Reshaping a nanobody interface on a bacterial cupin

The surface covered by this nanobody was a patch of beta strands and neighboring loops on a bacterial cupin type-2 domain-containing protein. It offered a tryptophan, several threonines, small hydrophobic side chains and charges of both signs. All structures and binding outcomes described here came from computation, not experiment.

Target sequence: MGRTGVAEDRHHSFAAASLEEVTAHGGARPILTRRVVGRTDSLNFIDLTVVPSGSDIGVHTHADDNEEIYVVVSGNATMRVDGRTIAVSPGDVVVNRPGGTHGLWNTGDEEVRLVVIEVPRGRAGRTVP

Starting nanobody sequence: QVQLVETGGGLVQTGGSLRLSCKASGRTDDIIVMGWFRQAPGKERDFVAKIEVLHGDTTYADSVKGRFTISRDNASNMVYLLMNNLKPEDTAVYYCAALGLSQTGPSIYVLEAYWGQGTQVTVSS

Backbone model:
Amino acid sequence: MGRTGVAEDRHHSFAAASLEEVTAHGGARPILTRRVVGRTDSLNFIDLTVVPSGSDIGVHTHADDNEEIYVVVSGNATMRVDGRTIAVSPGDVVVNRPGGTHGLWNTGDEEVRLVVIEVPRGRAGRTVP
Amino acid sequence: QVQLVETGGGLVQTGGSLRLSCKASGRTDDIIVMGWFRQAPGKERDFVAKIEVLHGDTTYADSVKGRFTISRDNASNMVYLLMNNLKPEDTAVYYCAALGLSQTGPSIYVLEAYWGQGTQVTVSS
Repeated sequence: MGRTGVAEDRHHSFAAASLEEVTAHGGARPILTRRVVGRTDSLNFIDLTVVPSGSDIGVHTHADDNEEIYVVVSGNATMRVDGRTIAVSPGDVVVNRPGGTHGLWNTGDEEVRLVVIEVPRGRAGRTVP
Repeated sequence: QVQLVETGGGLVQTGGSLRLSCKASGRTDDIIVMGWFRQAPGKERDFVAKIEVLHGDTTYADSVKGRFTISRDNASNMVYLLMNNLKPEDTAVYYCAALGLSQTGPSIYVLEAYWGQGTQVTVSS
């Protein structure tokens, strides 16, 4: 029996990831991504994402049942977040709130690396009066 | 909806300098990159330099690094290309260019390129 069940457990890195090319949300040029953590009780997913020079993540609107977090690891990008255009740089964290709209463009020369985390909004049946 | 107008071209001797200017007007709020391209007779349009509007980062083609400087004046929507130590191979029509976000529908955005009409730079021996 190989160790296949252990390989995706606790430690992930851009250097070790097998990224796949995808067109994100109708973007003009593809990105590279890998889901390194799937659904858990507290997470919908964690993806490692590379946005090559000239590539983008198309503007899209999230459902009300999640929040999505971009952590910019390297490179510079421009984002559209709920109607505002902002610059993002390494070390920035951008939160797309439930029902929010965002997209990202890499118009620079260097790739952009993101950690993308989506968390569920556990609203069903849990109310605080 | 964005208009770009170049000025500053002309004839200059080898080793000389010129400064090109580009004024952006119209719907300029969503411009995210401005820059310069050039096209010599019989050749494709080549990248020269760009500046990211929000970041301020600059990028240069290898052939012009150390000789050309791009800069921007935020207050006036002006972009400049200072060209020093000019060479005959720099002879070309220089185009100002911009990339802007354009909304084409509900929550649908594309990057749209805008171009000026060009200004001639001729470097004589």

Each candidate was compared with the parent sequence, meaning the best design up to that point. Numbering runs sequentially along each chain rather than by an antibody scheme, and residues belong to the nanobody unless marked as the target's.

The first candidate combined E52N and T59K in CDR2 with V110R in CDR3. E52 had hydrogen-bonded to target T107 and T59 to target D109, while V110 had no steady partner. The changes were predicted to weaken binding. The nanobody could not be placed reliably on the target, so no contacts were available to explain the loss.

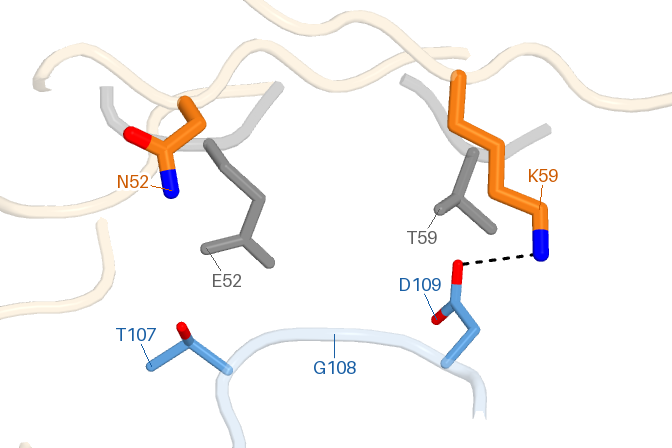
T59K and E52N are shown with target T107, G108 and D109, with old side chains in gray, new ones in orange and target residues in blue. Only one of the repeated predictions is pictured each time, with dashes for its possible hydrogen bonds; the discussion ignores those that don't recur across predictions.

Next came L54F in CDR2, with L101V and L111S in CDR3. L54 had rested on target T85, I86 and A87, and the other two leucines on target W105. This candidate was a poorer predicted binder. Its binding mode was uncertain, but shorter side chains may have left the tryptophan's ring less well covered.

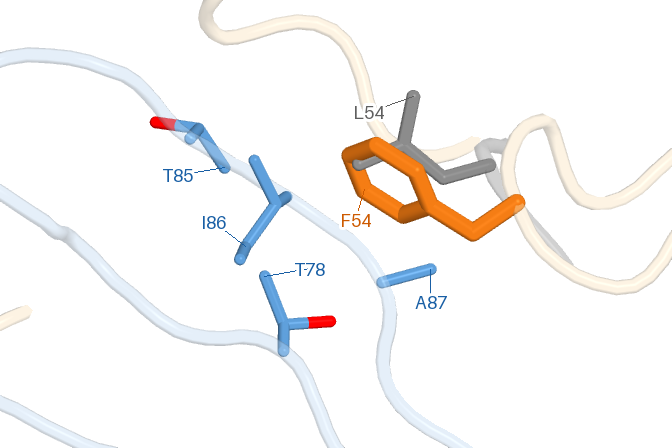
L54F is shown with target T78, T85, I86 and A87.

G100A, Y109L and V110R all fell in CDR3. Y109 had packed against target V59, R80 and W105, whereas G100 and V110 made no lasting contact. The set was predicted to strengthen binding and was carried forward. L109 kept the tyrosine's partners, and R110 hydrogen-bonded to the backbone of target G26 and lay against target A28. A100 stayed out of contact, while I32 in CDR1 gained packing on target T107. Arginine's long reach to the target loop plausibly helped, though no change was tested alone.

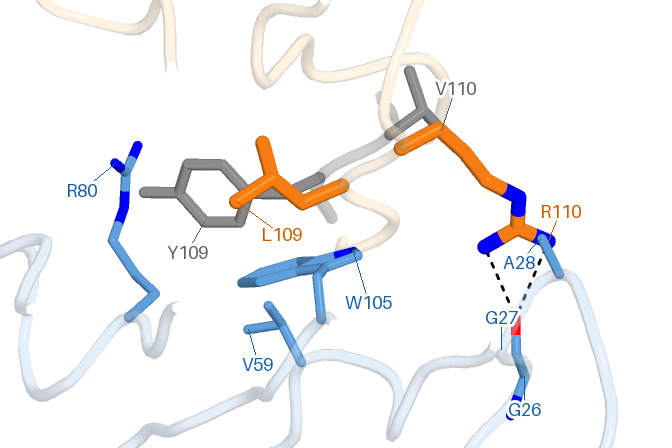
Y109L and V110R are shown with target G26, G27, A28, V59, R80 and W105.

The following candidate carried H55N, T104V and the reversal L109Y. H55 in CDR2 had contacted target N76, A77, A87 and V88, with a hydrogen bond to the A77 backbone. L109 had touched target V59, R80 and W105, and T104 had no regular partner. The combination was computed to be unfavorable. N55 only grazed the target, and Y109 retained just target V59. D57 also lost its hydrogen bond to target N76, and R110 its packing on target A28, suggesting a general loosening.

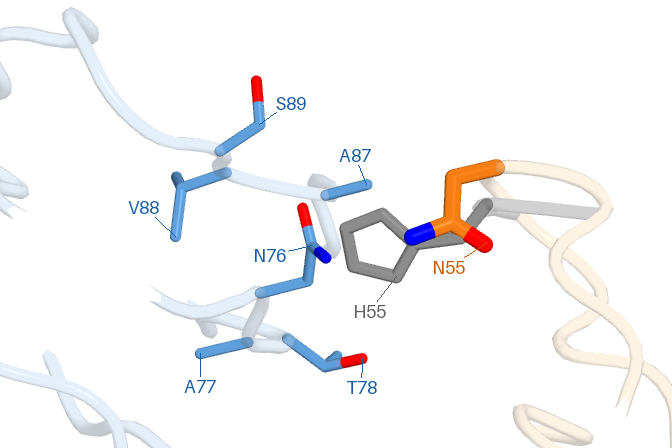
H55N is shown with target N76, A77, T78, A87, V88 and S89.

I32S and V33L in CDR1 were tried with R110M. I32 had sat against target T78 and T107, V33 against target T107, and R110 at target G26 and A28. These changes were predicted to be very harmful, and no dependable bound structure emerged. Serine offers little nonpolar surface to threonine methyl groups, and methionine lacks arginine's side-chain hydrogen-bond donors, so either may have contributed.

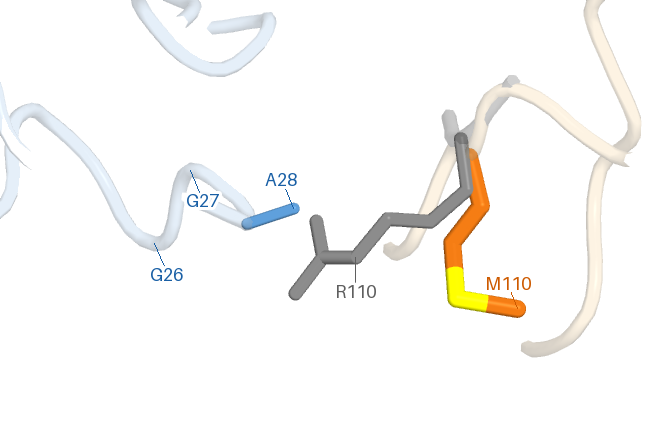
R110M, laid onto the pose of the parent sequence, is shown with target G26, G27 and A28.

Another candidate joined D29S and S107G with L109Y. D29 had made no steady contact, S107 had brushed target V59, and L109 had packed against target V59, R80 and W105. Binding was predicted to weaken. S29 and G107 behaved like their predecessors, and L101 picked up target R80, but Y109 again held only target V59. The rigid ring may have fitted this spot less comfortably than leucine.

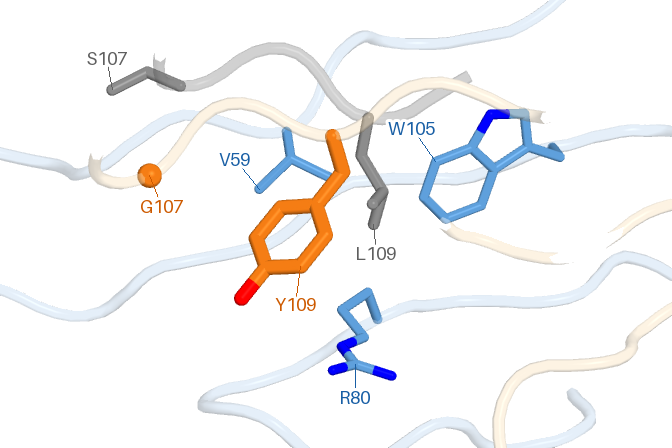
L109Y and S107G are shown with target V59, R80 and W105.

E52N, H55N and S107G were then combined. E52 had hydrogen-bonded to target T107, H55 had spanned target N76, A77, A87 and V88, and S107 had skimmed target V59. This candidate was a better predicted binder and became the parent sequence. N52 had no steady contact, N55 rested on target A87, and G107 still skimmed target V59. L111 gained target T107, but V33 lost its packing there, and K50 and D57 lost hydrogen bonds to target T107 and N76, respectively. These thinner contacts did not explain the gain. Each change had earlier appeared in a poorer candidate, showing how little a group's result says about any one member.

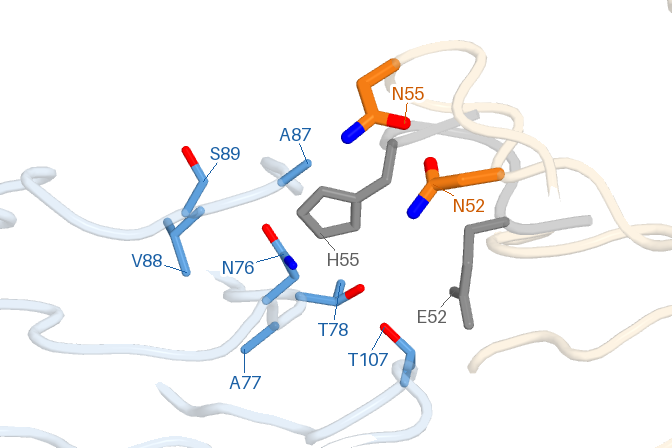
H55N and E52N are shown with target residues including N76, A77, A87 and T107.

V33I, L54P and L101F altered each CDR once. V33 had lightly touched target T107, L54 had lain on target I86 and A87, and L101 on target W105. The result was computed to be strongly unfavorable. F101 added target R80, but I33 remained marginal and P54 scarcely reached its strand. I32 and L111 lost their packing on target T107, and K50 lost its salt bridge to target D109. Proline's short ring and restricted backbone may have unsettled CDR2.

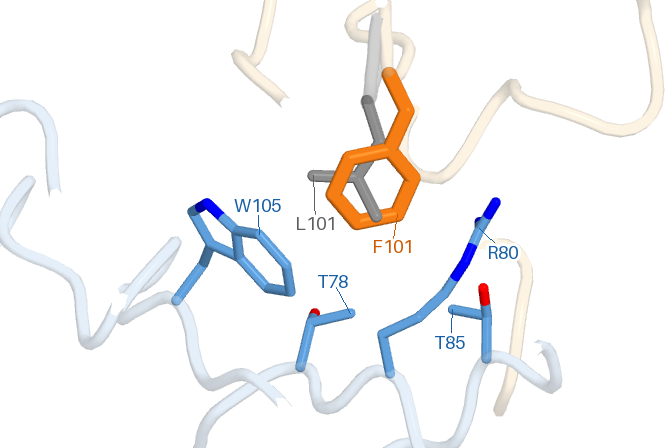
L101F is shown with target T78, R80, T85 and W105.

The next changes were M34L, T59K and E112R. T59 by then only brushed target D109, and neither M34 nor E112 had a steady partner. Together they were predicted to be helpful, and all entered the parent sequence. K59 formed a salt bridge with target D109, while L34 and R112 stayed out of contact. Elsewhere, L54 gained target T85 and L99 gained target T107. Pairing a lysine with the aspartate was a plausible benefit, although T59K had also been in the poorer first candidate, so the accompanying changes apparently mattered.

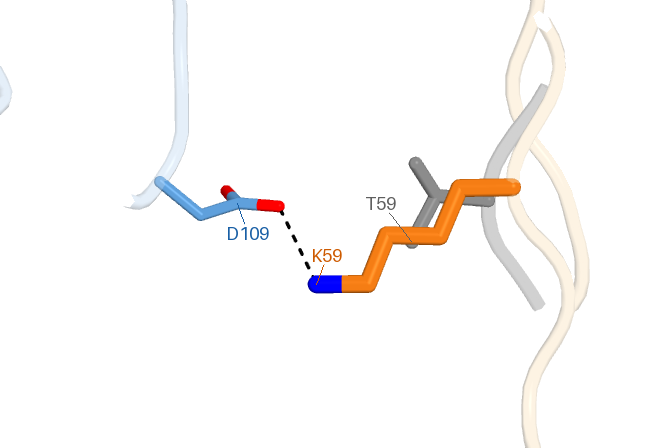
T59K is shown with target D109.

I32T, L109F and R110L followed. I32 had packed against target T78 and T107, L109 against target W105, and R110 had engaged target G26 and A28. This was a far poorer predicted binder, with no trustworthy placement on the target. As with I32S and R110M, position 32 became more polar while position 110 lost its side-chain donors, so those possible causes could not be separated.

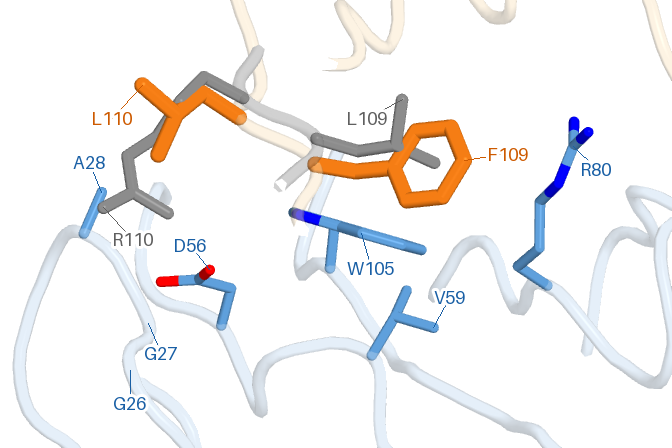
L109F and R110L are shown with target residues including G26, A28, V59, R80 and W105.

Two reversals, K59T and L109Y, were tested alongside S102V. K59 had paired with target D109, L109 had touched target W105, and S102 had no stable contact. The changes were predicted to be harmful. Neither T59 nor V102 engaged the target. Y109 covered target V59, R80 and W105, yet D30 lost its salt bridge to that arginine. The broader aromatic packing seemingly did not repay the lost charge pairs.

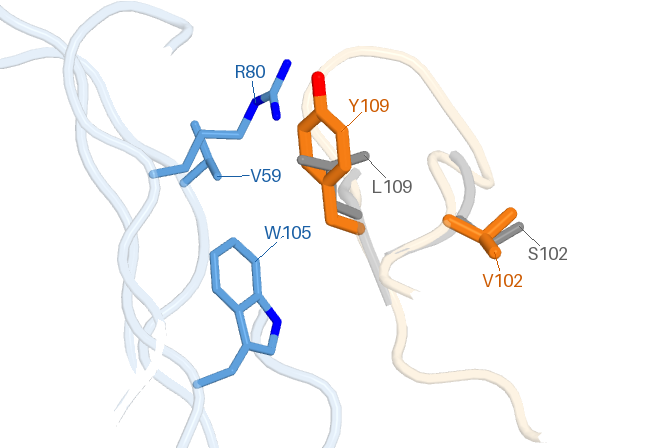
L109Y and S102V are shown with target V59, R80 and W105.

D30N in CDR1 came with L99E and L101I in CDR3. D30 had formed a salt bridge with target R80, L99 had leaned on target T107, and L101 on target W105. Binding was predicted to weaken greatly. N30 made a hydrogen bond in place of the salt bridge, and I101 kept the tryptophan. E99 hardly touched target T107, and L111 lost its packing there. Removing a charge pair while putting a carboxylate into a nonpolar cluster probably accounted for much of the drop.

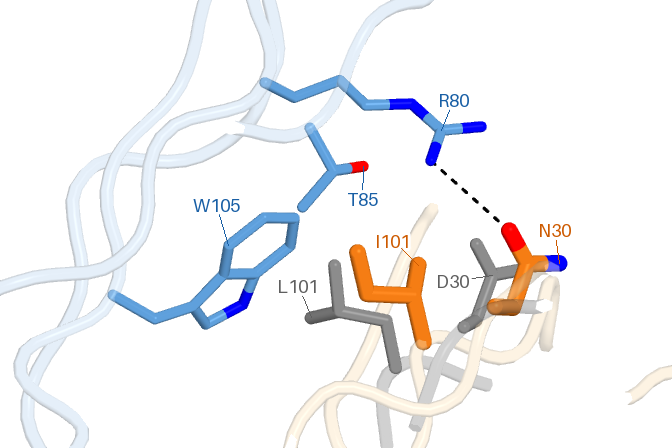
L101I and D30N are shown with target R80, T85 and W105.

A further candidate introduced N55V, K59R and G107I. N55 had rested on target A87, K59 had paired with target D109, and G107 had grazed target V59. It was computed to be unfavorable. R59 preserved the salt bridge, but V55 made only faint contact, I107 had no steady partner, and L54 lost target T85 and I86. The cost may have lain in looser packing along that strand, since the charge pair survived.

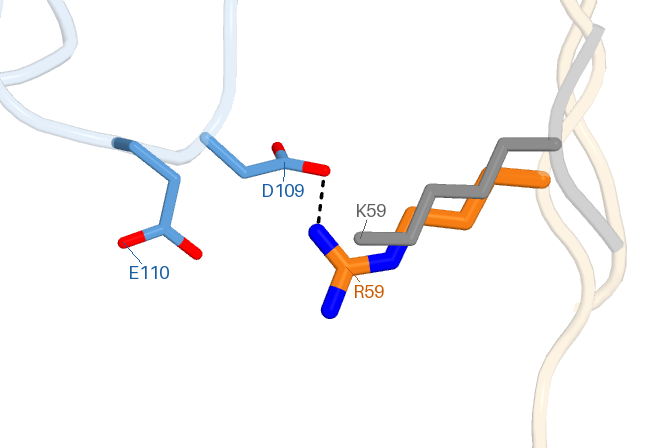
K59R is shown with target D109 and E110.

I32L, L109V and L111G changed the shapes of nonpolar side chains. I32 had contacted target T78 and T107, and both leucines had met target W105, with L111 also reaching target T107. The set was predicted to be severely harmful, and the arrangement of the complex was left unresolved. Trimming the side chains around the tryptophan was a likely factor, consistent with the earlier candidate containing L111S.

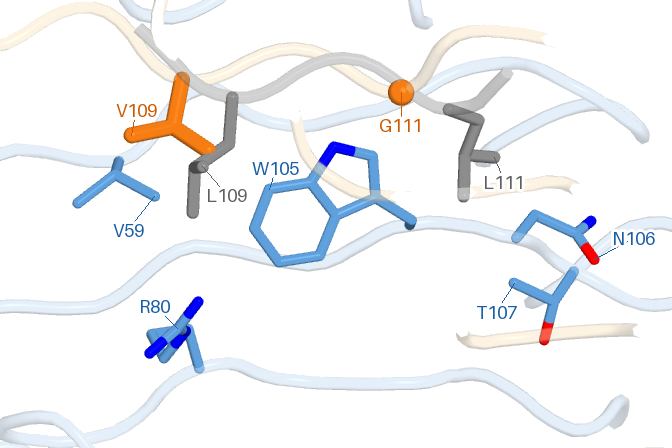
L109V and L111G are shown with target V59, R80, W105, N106 and T107.

Rings replaced aliphatic side chains in I32H, V33H and L54Y. I32 had lain on target T78 and T107, V33 had brushed the latter, and L54 had covered target T85, I86 and A87. The candidate was a much poorer predicted binder. No reliable complex was obtained, but the larger, more polar rings may have sat badly against these strands.

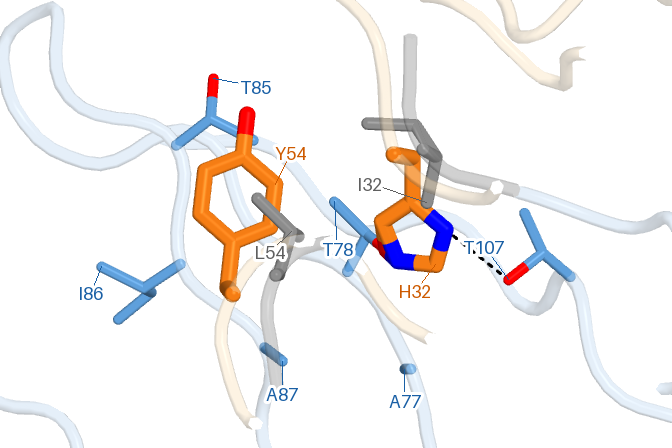
I32H and L54Y are shown with target A77, T78, T85, I86, A87 and T107.

L99A, L109P and L111P replaced three CDR3 leucines. L99 had touched target T107, L109 target W105, and L111 both. These changes were computed to be highly unfavorable, and the nanobody's position remained uncertain. They probably stripped nonpolar surface from the interface, and the prolines may also have distorted the loop.

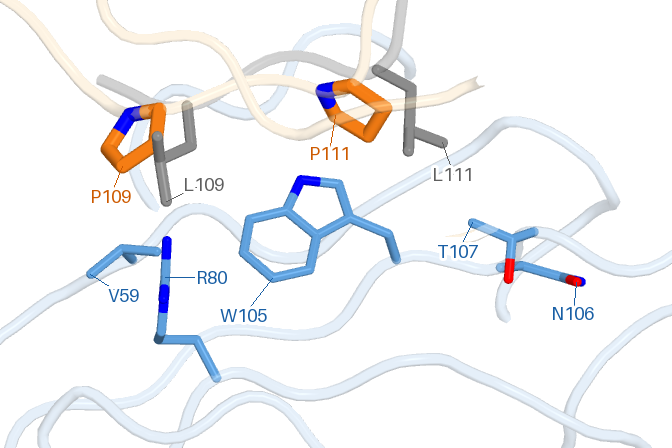
L109P and L111P are shown with target V59, R80, W105, N106 and T107.

The best design overall was the candidate that added M34L, T59K and E112R to the previously retained G100A, Y109L, V110R, E52N, H55N and S107G. It was a far better predicted binder than the starting nanobody, although its interface was modelled with only moderate confidence.

Final nanobody sequence: QVQLVETGGGLVQTGGSLRLSCKASGRTDDIIVLGWFRQAPGKERDFVAKINVLNGDTKYADSVKGRFTISRDNASNMVYLLMNNLKPEDTAVYYCAALALSQTGPGILRLRAYWGQGTQVTVSS

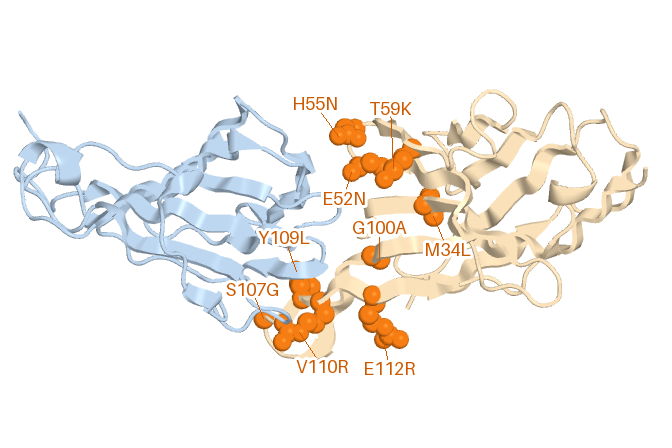
The whole final complex is shown with the target in pale blue, the nanobody in pale orange and side chains that differ from the start as orange spheres.

Because changes always came in groups, the preferences at single positions remained inferences. The predictions favored an aliphatic center: leucines at 101, 109 and 111 around target W105, L99 and L111 on target T107, I32 across target T78 and T107, and L54 along target T85 to A87, with N55 beside it. Around that center they favored complementary polar groups, namely an aspartate at 30 for target R80, lysines at 50 and 59 for target D109, and an arginine at 110 reaching the backbone of target G26.

The predictions disfavored candidates that replaced I32, shortened the CDR3 leucines, put aromatic rings or proline at 54 or 109, placed an acid at 99, or removed the charge at 30, 59 or 110. On this surface, they pointed toward keeping the leucine and isoleucine packing intact and adding long, positively charged side chains where an aspartate or exposed backbone lay within reach.